Target, a DUF3168 domain-containing protein from Micromonospora: MFTLVSPAVLDDWKRLAARVRDTLAEAGLPVATENEPDYFAGVTVDVDPGDDEAGGVFVLWRPHRRLGNAVAESVTEQRIDDPVLRHFGAIAEAMRQAAWSILDSAGFTVADPNTDYRPLQLQVLAGPPE

Starting nanobody: QVQLQESGGGLVQPGGSLRLSCAASGSTFSTNIVGWYRQVPGKERELVATIIGGDITNFADSARGRFTISRGNAKNTVYLQMNNLKPEDTAVYYCWSLDLRSSTSDTWGQGTQVTVSS

Co-folded model of the target and the binder:
Amino acid sequence: MFTLVSPAVLDDWKRLAARVRDTLAEAGLPVATENEPDYFAGVTVDVDPGDDEAGGVFVLWRPHRRLGNAVAESVTEQRIDDPVLRHFGAIAEAMRQAAWSILDSAGFTVADPNTDYRPLQLQVLAGPPE
Amino acid sequence: QVQLQESGGGLVQPGGSLRLSCAASGSTFSTNIVGWYRQVPGKERELVATIIGGDITNFADSARGRFTISRGNAKNTVYLQMNNLKPEDTAVYYCWSLDLRSSTSDTWGQGTQVTVSS
């Protein structure tokens, strides 16, 4: 991270992220707390304080460690036809679509990230009026 | 089809550092998995590091603690930072990506030589 947004913008993004976490948790999804110290299977809401196209509020989903390990193992062994890889892809896309739909219905403005290095993630640009 | 181009290889003394870059051209990184592999002549390619999604990383035991993998601020770029290099790290390093969308396909870069020697 080279240049950071102002403290006011960062505070706004942190508050938006908290509202996103609350909304997804209310929908019944497992949601990591801010600054979760360990691997969390479920939804994480990430705030990137960068003052560039990487900055913003992002929603990502992480699989149960067992699935993540199986994917990593298949990649390590170059078993690109292993069904677990397509299974992971399908689950990740399903979870992305679910988060999108939940947040959209709650009045958040959701978009694809304005960068290609956050695959399968969502960006949240704004929340509903408080 | 995505084309991958590695850069940043070269000759370095033991204990030194190098940063390899993998840039996609012809399209954006639309894949969920990007990896670095290396190959010593006469041996099979072996995994060095992977990044799954935006931030889930995995490393071979030989690289753990010395190497890091990250997506760059620039679009379509992944880096491999290699520190405390050893002669056994000498190899051709390849960027690799796996597209998990409706049809599974992988792509390899052309490779960049890393040589760790006195």
């Amino acid at each position: 991270m080279f240049t950071l947004v102002s403290p006011a913008v960062l505070d706004d993004w942190k508050r938006l992220a908290a509202r996103v976490r609350d909304t997804l948790a209310e929908a019944g999804l497992p949601v990591a707390t801010e600054n979760e110290p360990d691997y969390f299977a479920g939804v994480t809401v990430d705030v990137d304080p960068g003052d560039d196209e990487a900055g913003g509020v992002f929603v990502l989903w992480r699989p149960h460690r067992r699935l993540g390990n199986a994917v990593a193992e298949s990649v390590t062994e170059q078993r690109i036809d292993d069904p677990v890889l397509r299974h992971f892809g399908a689950i990740a896309e399903a979870m992305r679509q679910a988060a999108w739909s939940i947040l959209d219905s709650a009045g958040f403005t959701v978009a694809d990230p304005n960068t290609d290095y956050r695959p399968l993630q969502l960006q949240v640009l704004a929340g509903p009026p408080e | 089809q995505v084309q991958l181009q590695e850069s940043g290889g070269g000759l370095v003394q033991p204990g030194g550092s190098l940063r390899l870059s993998c840039a996609a051209s012809g399209s954006t990184f639309s894949t969920n998995i990007v990896g670095w592999y290396r190959q010593v002549p006469g041996k099979e390619r072996e995994l060095v590091a992977t990044i799954i999604g935006g931030d889930i990383t995995n490393f071979a035991d030989s690289a753990r603690g010395r190497f890091t993998i990250s997506r760059g601020n620039a679009k379509n770029t992944v880096y491999l930072q290699m520190n405390n290099l050893k002669p056994e790290d000498t190899a051709v390093y390849y960027c690799w990506s796996l597209d998990l969308r409706s049809s599974t396909s992988d792509t390899w870069g052309q490779g960049t030589q890393v040589t760790v020697s006195s």

The site spans target helices bearing A72, V75, L85 and F88, a strand bearing R62, and loops around Q78 and Y117. All three nanobody CDRs and several framework residues reach it. Numbering is sequential along each chain, with no antibody scheme. Nothing here is measured: every structure and outcome is a prediction. Each mutant edits the current lead, the best nanobody up to that point.

Before I order I56L/L100T, is it predicted to hurt binding? No, it is predicted to help. In CDR2, I56 rests against target R62, whereas L56 meets target Y39, P63 and G68. In CDR3, L100 lies against target L85 and F88, which the smaller T100 only grazes. Leucine's different branching may suit position 56, but neither edit is tested alone. Both carry forward.

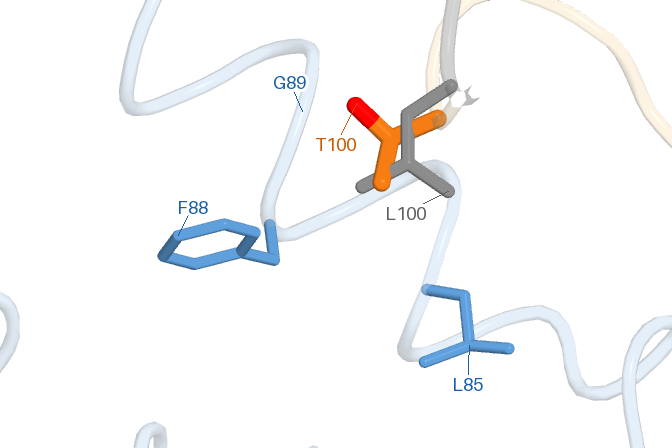
L100T beside target L85, F88 and G89, with the old side chain gray, the new one orange and target residues blue. Only one of the repeated predictions is pictured each time, with dashes for its possible hydrogen bonds; the text follows the consensus of the predictions, so the two can differ.

What does G26D/G53Y/R101G do to predicted affinity? It lowers it. Position 26 in CDR1 has no lasting contact either way, and G101 in CDR3 only brushes target R86. In CDR2, G53 hardly reaches target P119, while Y53 lies against target F88, G89 and L120. These added contacts do not explain the loss, and the current lead stays.

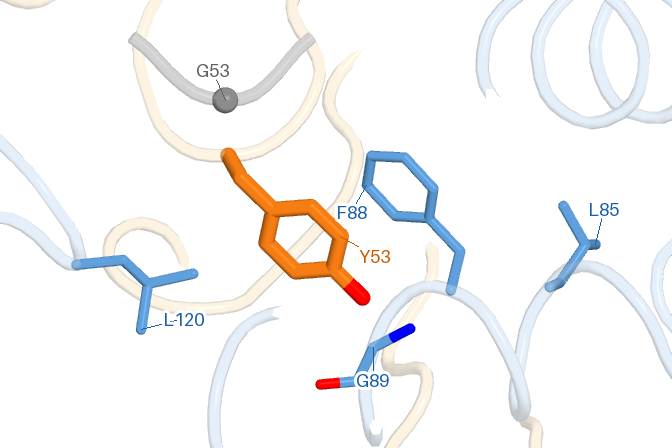
G53Y with target L85, F88, G89 and L120.

What is the expected effect of T28K/W96H on binding? It is expected to diminish it. K28 in CDR1 gains only a glancing touch on target D116. In CDR3, W96 covers target V75, whereas H96 merely skims target I80, and framework W108 loses target Q78. A smaller, more polar ring may cover this hydrophobic patch less well, though either edit could be responsible. Neither is kept.

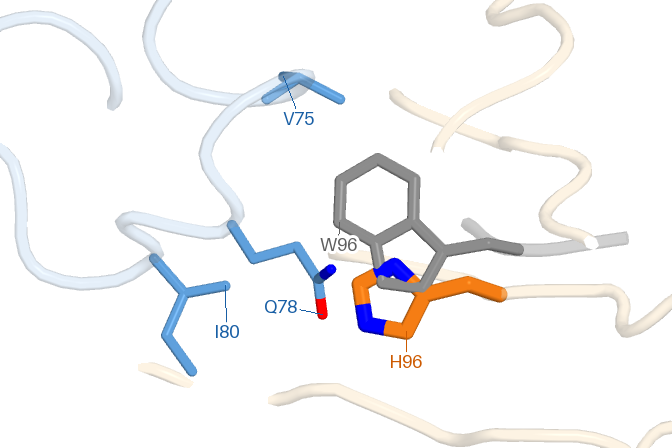
W96H with target V75, Q78 and I80.

Relative to the current lead, would N58G be expected to raise or lower binding? Lower it, most likely. N58 in CDR2 sits against target A72, which glycine scarcely reaches. Contacts with target F2, L85 and Q78 also disappear. In this setting, the side chain may help seat the nanobody on the helix. N58 stays.

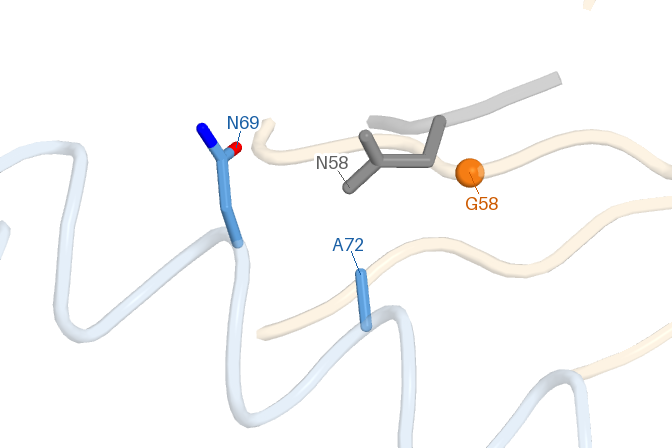
N58G with target N69 and A72.

Before I order F29Y/I33T/L98F, is it predicted to hurt binding? Yes, modelled binding suffers. In CDR1, position 29 holds no stable contact either way, and T33 retains the contact of I33 with target V75. In CDR3, F98 meets target I80 and L85, as leucine does. Threonine's hydroxyl may suit a valine neighbour poorly, but these preserved contacts give no clear explanation. The edits are dropped.

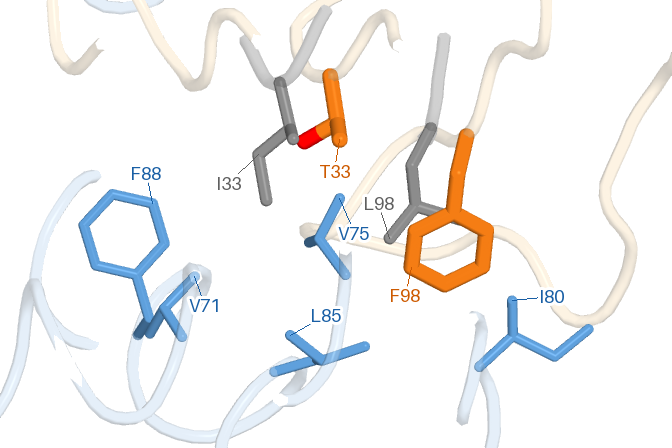
L98F and I33T with target V71, V75, I80, L85 and F88.

What does F29M/N32Y/L98Q do to predicted affinity? It lowers it sharply, and the mutant cannot be placed reliably on the target. In the current lead, F29 has no stable contact, N32 in CDR1 touches target L120, and L98 touches target I80 and L85. Tyrosine may crowd position 32, or polar glutamine may suit the hydrophobic neighbours of position 98 poorly. The current lead stays.

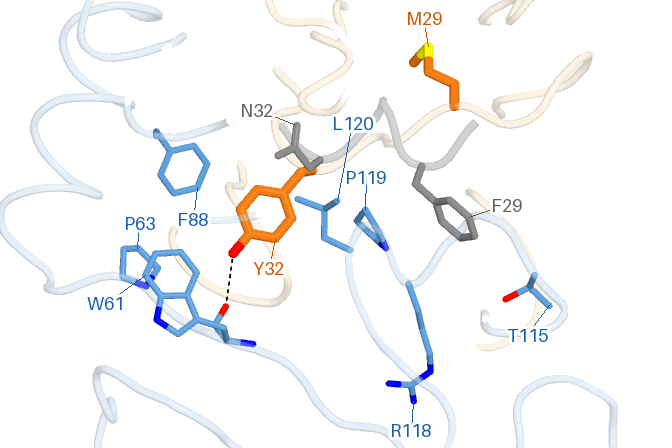
N32Y and F29M with target residues including F88, P119 and L120.

What is the expected effect of D55N on binding? It is expected to enhance it. D55 in CDR2 forms a salt bridge with target R62. Neutral N55 hydrogen-bonds to that arginine and nestles against both it and target L60. Elsewhere, binder T50 gains target V75 and binder V78 gains target Y117. An amide is cheaper to strip of water than a carboxylate, which may outweigh the lost charge pair. D55N joins the current lead.

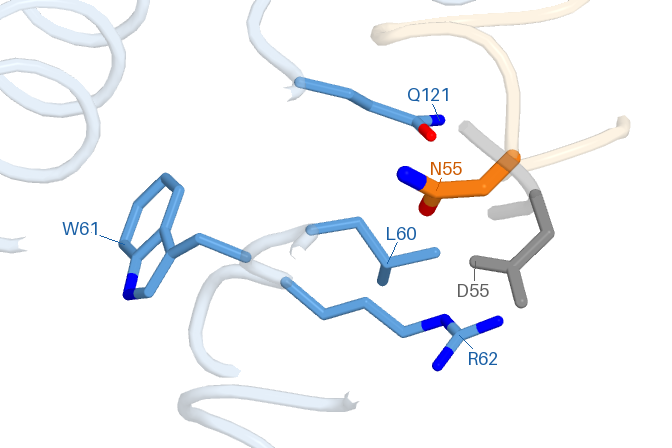
D55N with target L60, W61, R62 and Q121.

With N55 in place, would N58G be expected to raise or lower binding? Lower it, most likely by a wide margin. The contact with target A72 again fades to a graze. This time the nanobody shifts, and framework Y37 loses its hydrogen bond to the backbone of target V75. N58 again seems to steady the current lead, and it stays.

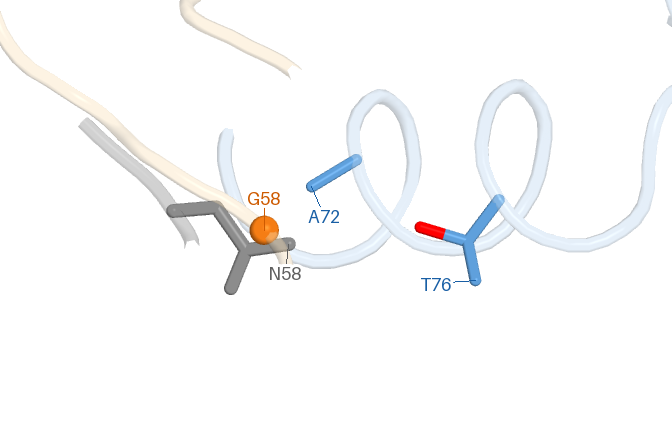
N58G with target A72 and T76.

Before I order G54Y/R101I, is it predicted to hurt binding? Yes, modelled binding suffers badly. G54 in CDR2 skims target Y117 and P119, while Y54 leans on target L60. I101 reaches target G89 and L120, where arginine has no lasting contact. However, binder N55 loses its packing against target R62, and binder V78 loses target Y117. Bulk at 54 may distort the loop, though the edits are not separated. Neither is kept.

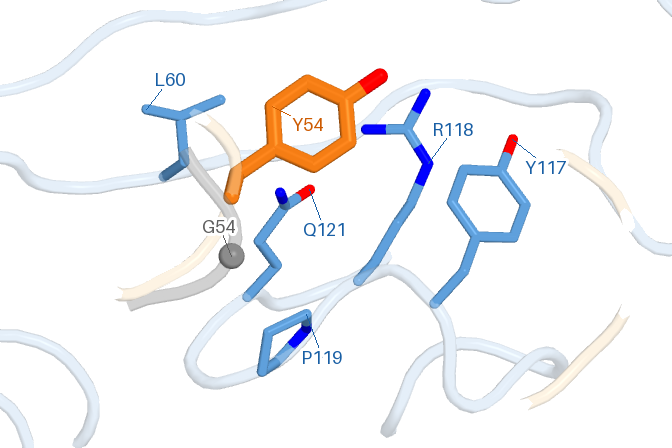
G54Y with target residues including L60, Y117 and P119.

What does T50I/W96T/R101N do to predicted affinity? It lowers it greatly, leaving no dependable binding pose. In the current lead, T50 in CDR2 touches target V75, W96 spans target V75, Q78 and I80, and R101 has no stable partner. Threonine offers far less surface than tryptophan, a plausible cause that also fits the W96H mutant, although neither mutant isolates that position. The edits are dropped.

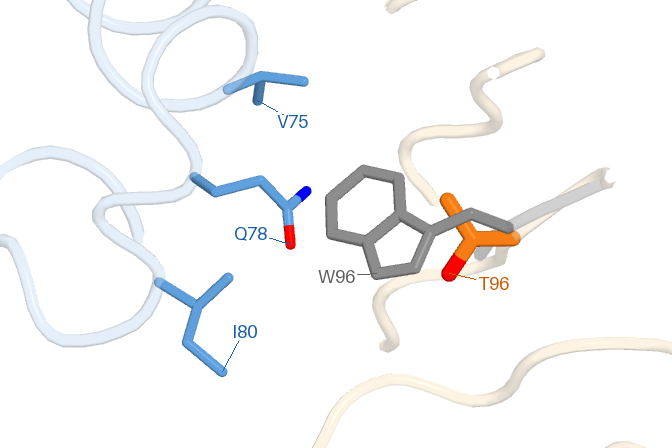
W96T, laid onto the earlier design's pose, with target V75, Q78 and I80.

What is the expected effect of G53L/L56I/N58G on binding? It is expected to enhance it. L53 fills space against target W61, F88 and L120, where glycine offers almost nothing. I56 keeps target Y39 and P63, while G58 gives up target A72. Framework Y37 loses its hydrogen bond, but framework L47 gains a backbone hydrogen bond to target Q78. Since N58G alone loses twice, the new hydrophobic packing may offset it or change its effect, though no single edit can be credited. All three carry forward.

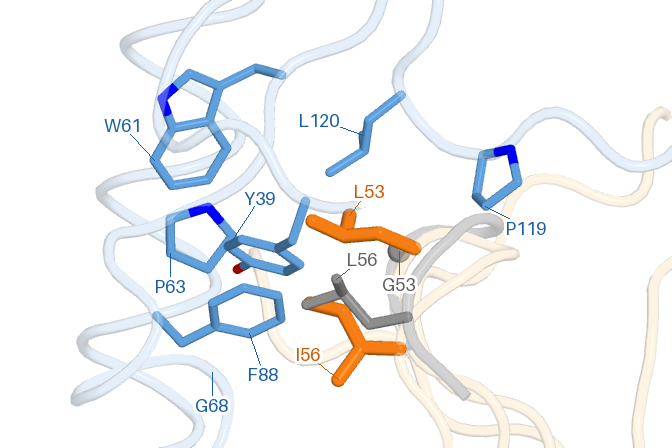
G53L and L56I with target residues including Y39, W61, P63, F88 and L120.

Relative to the current lead, would F29Y be expected to raise or lower binding? Lower it, most likely by a lot. F29 now rests against target Y117. Y29 instead meets target R96, D112 and L120, hydrogen-bonding to the aspartate. The nanobody moves, and its T31 and V34 lose target Y117 too. Satisfying the added hydroxyl seems to cost a better set of contacts. F29 stays.

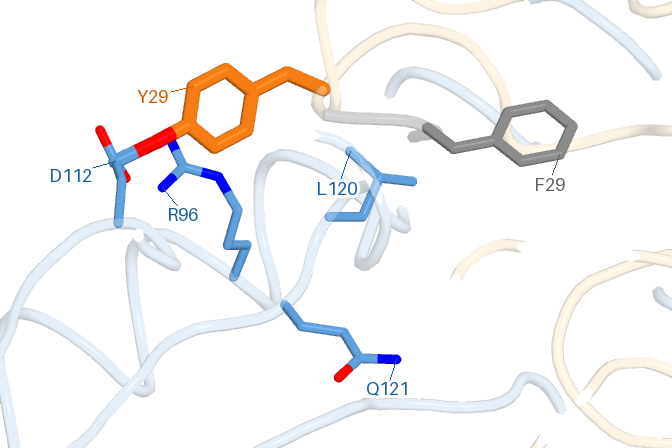
F29Y, with the old binder laid onto the new pose, beside target R96, D112, L120 and Q121.

Before I order I33A/N55G/T100I, is it predicted to hurt binding? Yes, modelled binding suffers severely, and no trustworthy pose emerges. In the current lead, I33 touches target V75, N55 hydrogen-bonds to target R62, and T100 now hydrogen-bonds to the backbone of target L85. The edits trim a hydrophobic side chain and remove an amide and a hydroxyl, so each could contribute. None is kept.

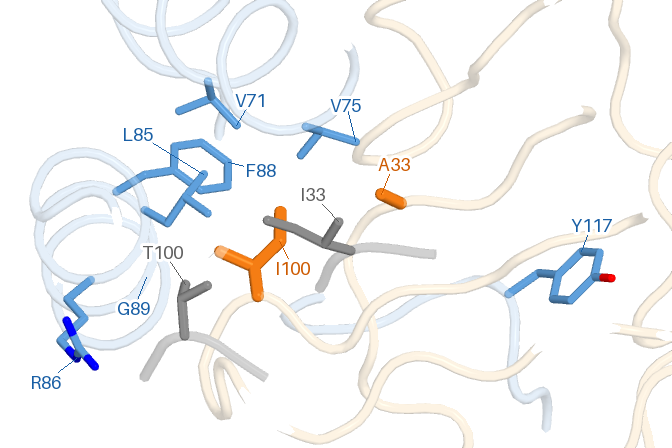
T100I and I33A with target residues including V75, L85 and F88.

What does N32L/I52S/G54S do to predicted affinity? It lowers it steeply, and the mutant's placement is uncertain. In the current lead, N32 touches target L120, I52 in CDR2 sits among target V71, A72 and F88, and G54 skims target Y117 and P119. Serine may leave the hydrophobic space at 52 underfilled or restrict the backbone at 54, but the cause is unresolved. The current lead stays.

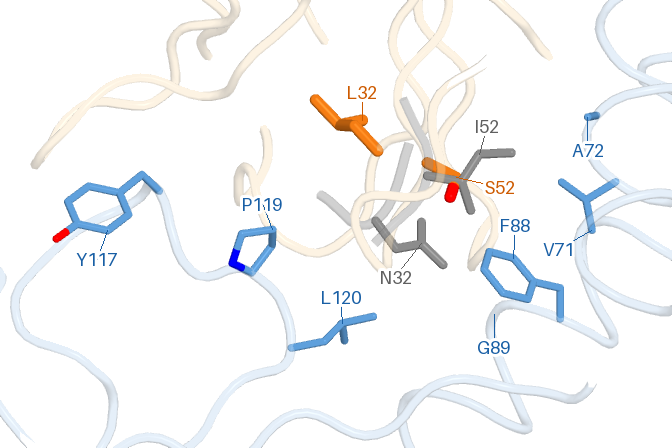
I52S and N32L with target residues including V71, A72, F88 and L120.

What is the expected effect of T28P on binding? It is expected to diminish it greatly. T28 only brushes target P113 and N114, and P28 has no lasting contact. Framework N76 also loses its backbone-to-backbone hydrogen bond with target T115. With so little direct contact at stake, proline's rigidity may be reshaping CDR1 and disturbing the adjacent framework. T28 stays.

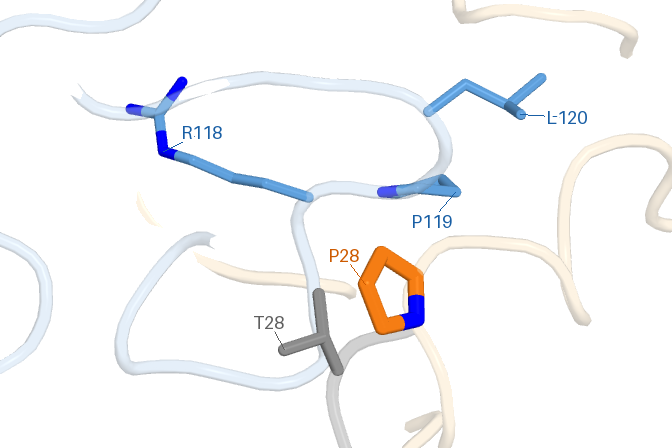
T28P, with the old binder laid onto the new pose, beside target R118, P119 and L120.

Relative to the current lead, would N55G/T104A be expected to raise or lower binding? Lower it, most likely by a large amount. G55 loses both the hydrogen bond and the packing with target R62, while A104 in CDR3 gives up only faint touches on target I80 and R86. Binder F29, T31 and V34 also release target Y117. The missing amide seems the likelier cause, though it is not isolated. Neither edit is kept.

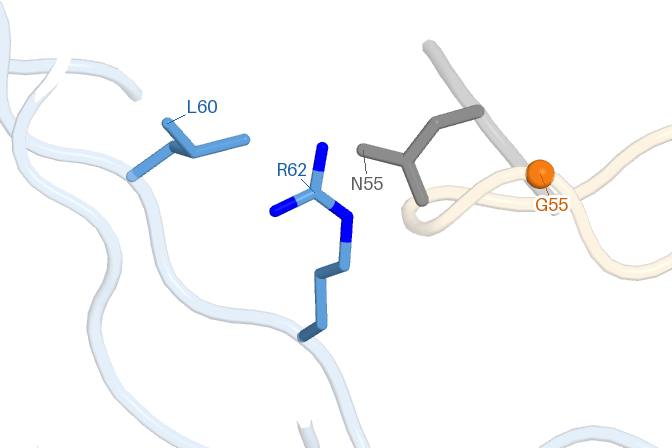
N55G with target L60 and R62.

The best design overall carries G53L/D55N/N58G/L100T, with position 56 back at isoleucine. It is predicted to bind far better than the starting nanobody, and its interface is modelled with confidence.

Its sequence: QVQLQESGGGLVQPGGSLRLSCAASGSTFSTNIVGWYRQVPGKERELVATIILGNITGFADSARGRFTISRGNAKNTVYLQMNNLKPEDTAVYYCWSLDTRSSTSDTWGQGTQVTVSS

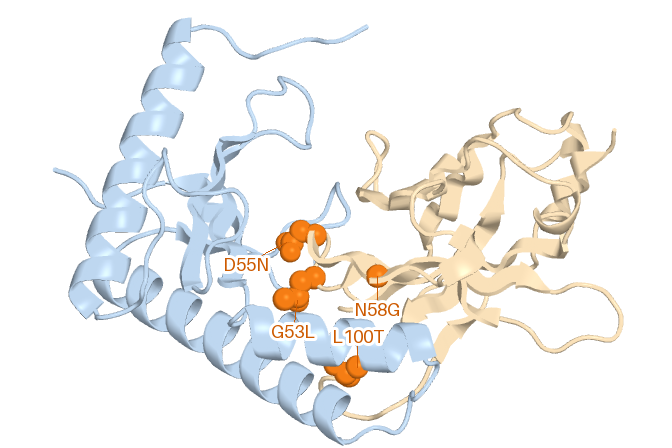
The whole final complex, with the target pale blue, the binder pale orange and side chains that differ from the start as orange spheres.

Against this target, the predictions favor hydrophobic cover for the helices and their surroundings. Binder I33, L47, W96 and L98 cover the patch formed by target V75 and I80, while aliphatic I52 and L53 meet target F88. Target Y117 gathers binder F29, V34, R71, V78 and the backbone of T31, with phenylalanine preferred to tyrosine at 29.

Among polar contacts, the predictions favor a neutral amide at 55 facing target R62. The best design also has a small hydroxyl-bearing residue at 100 bonded to the backbone of target L85, and salt bridges from binder R71 to target D116 and from binder R101 to target E93, though none of these is tested alone.

The clearest things to avoid are proline at 28, tyrosine at 29, and glycine at 58 without the accompanying CDR2 edits. Less certainly, because the evidence comes from combined edits, the predictions favor keeping glycine at 54 and avoiding smaller or more polar side chains at 33, 52, 96 and 98.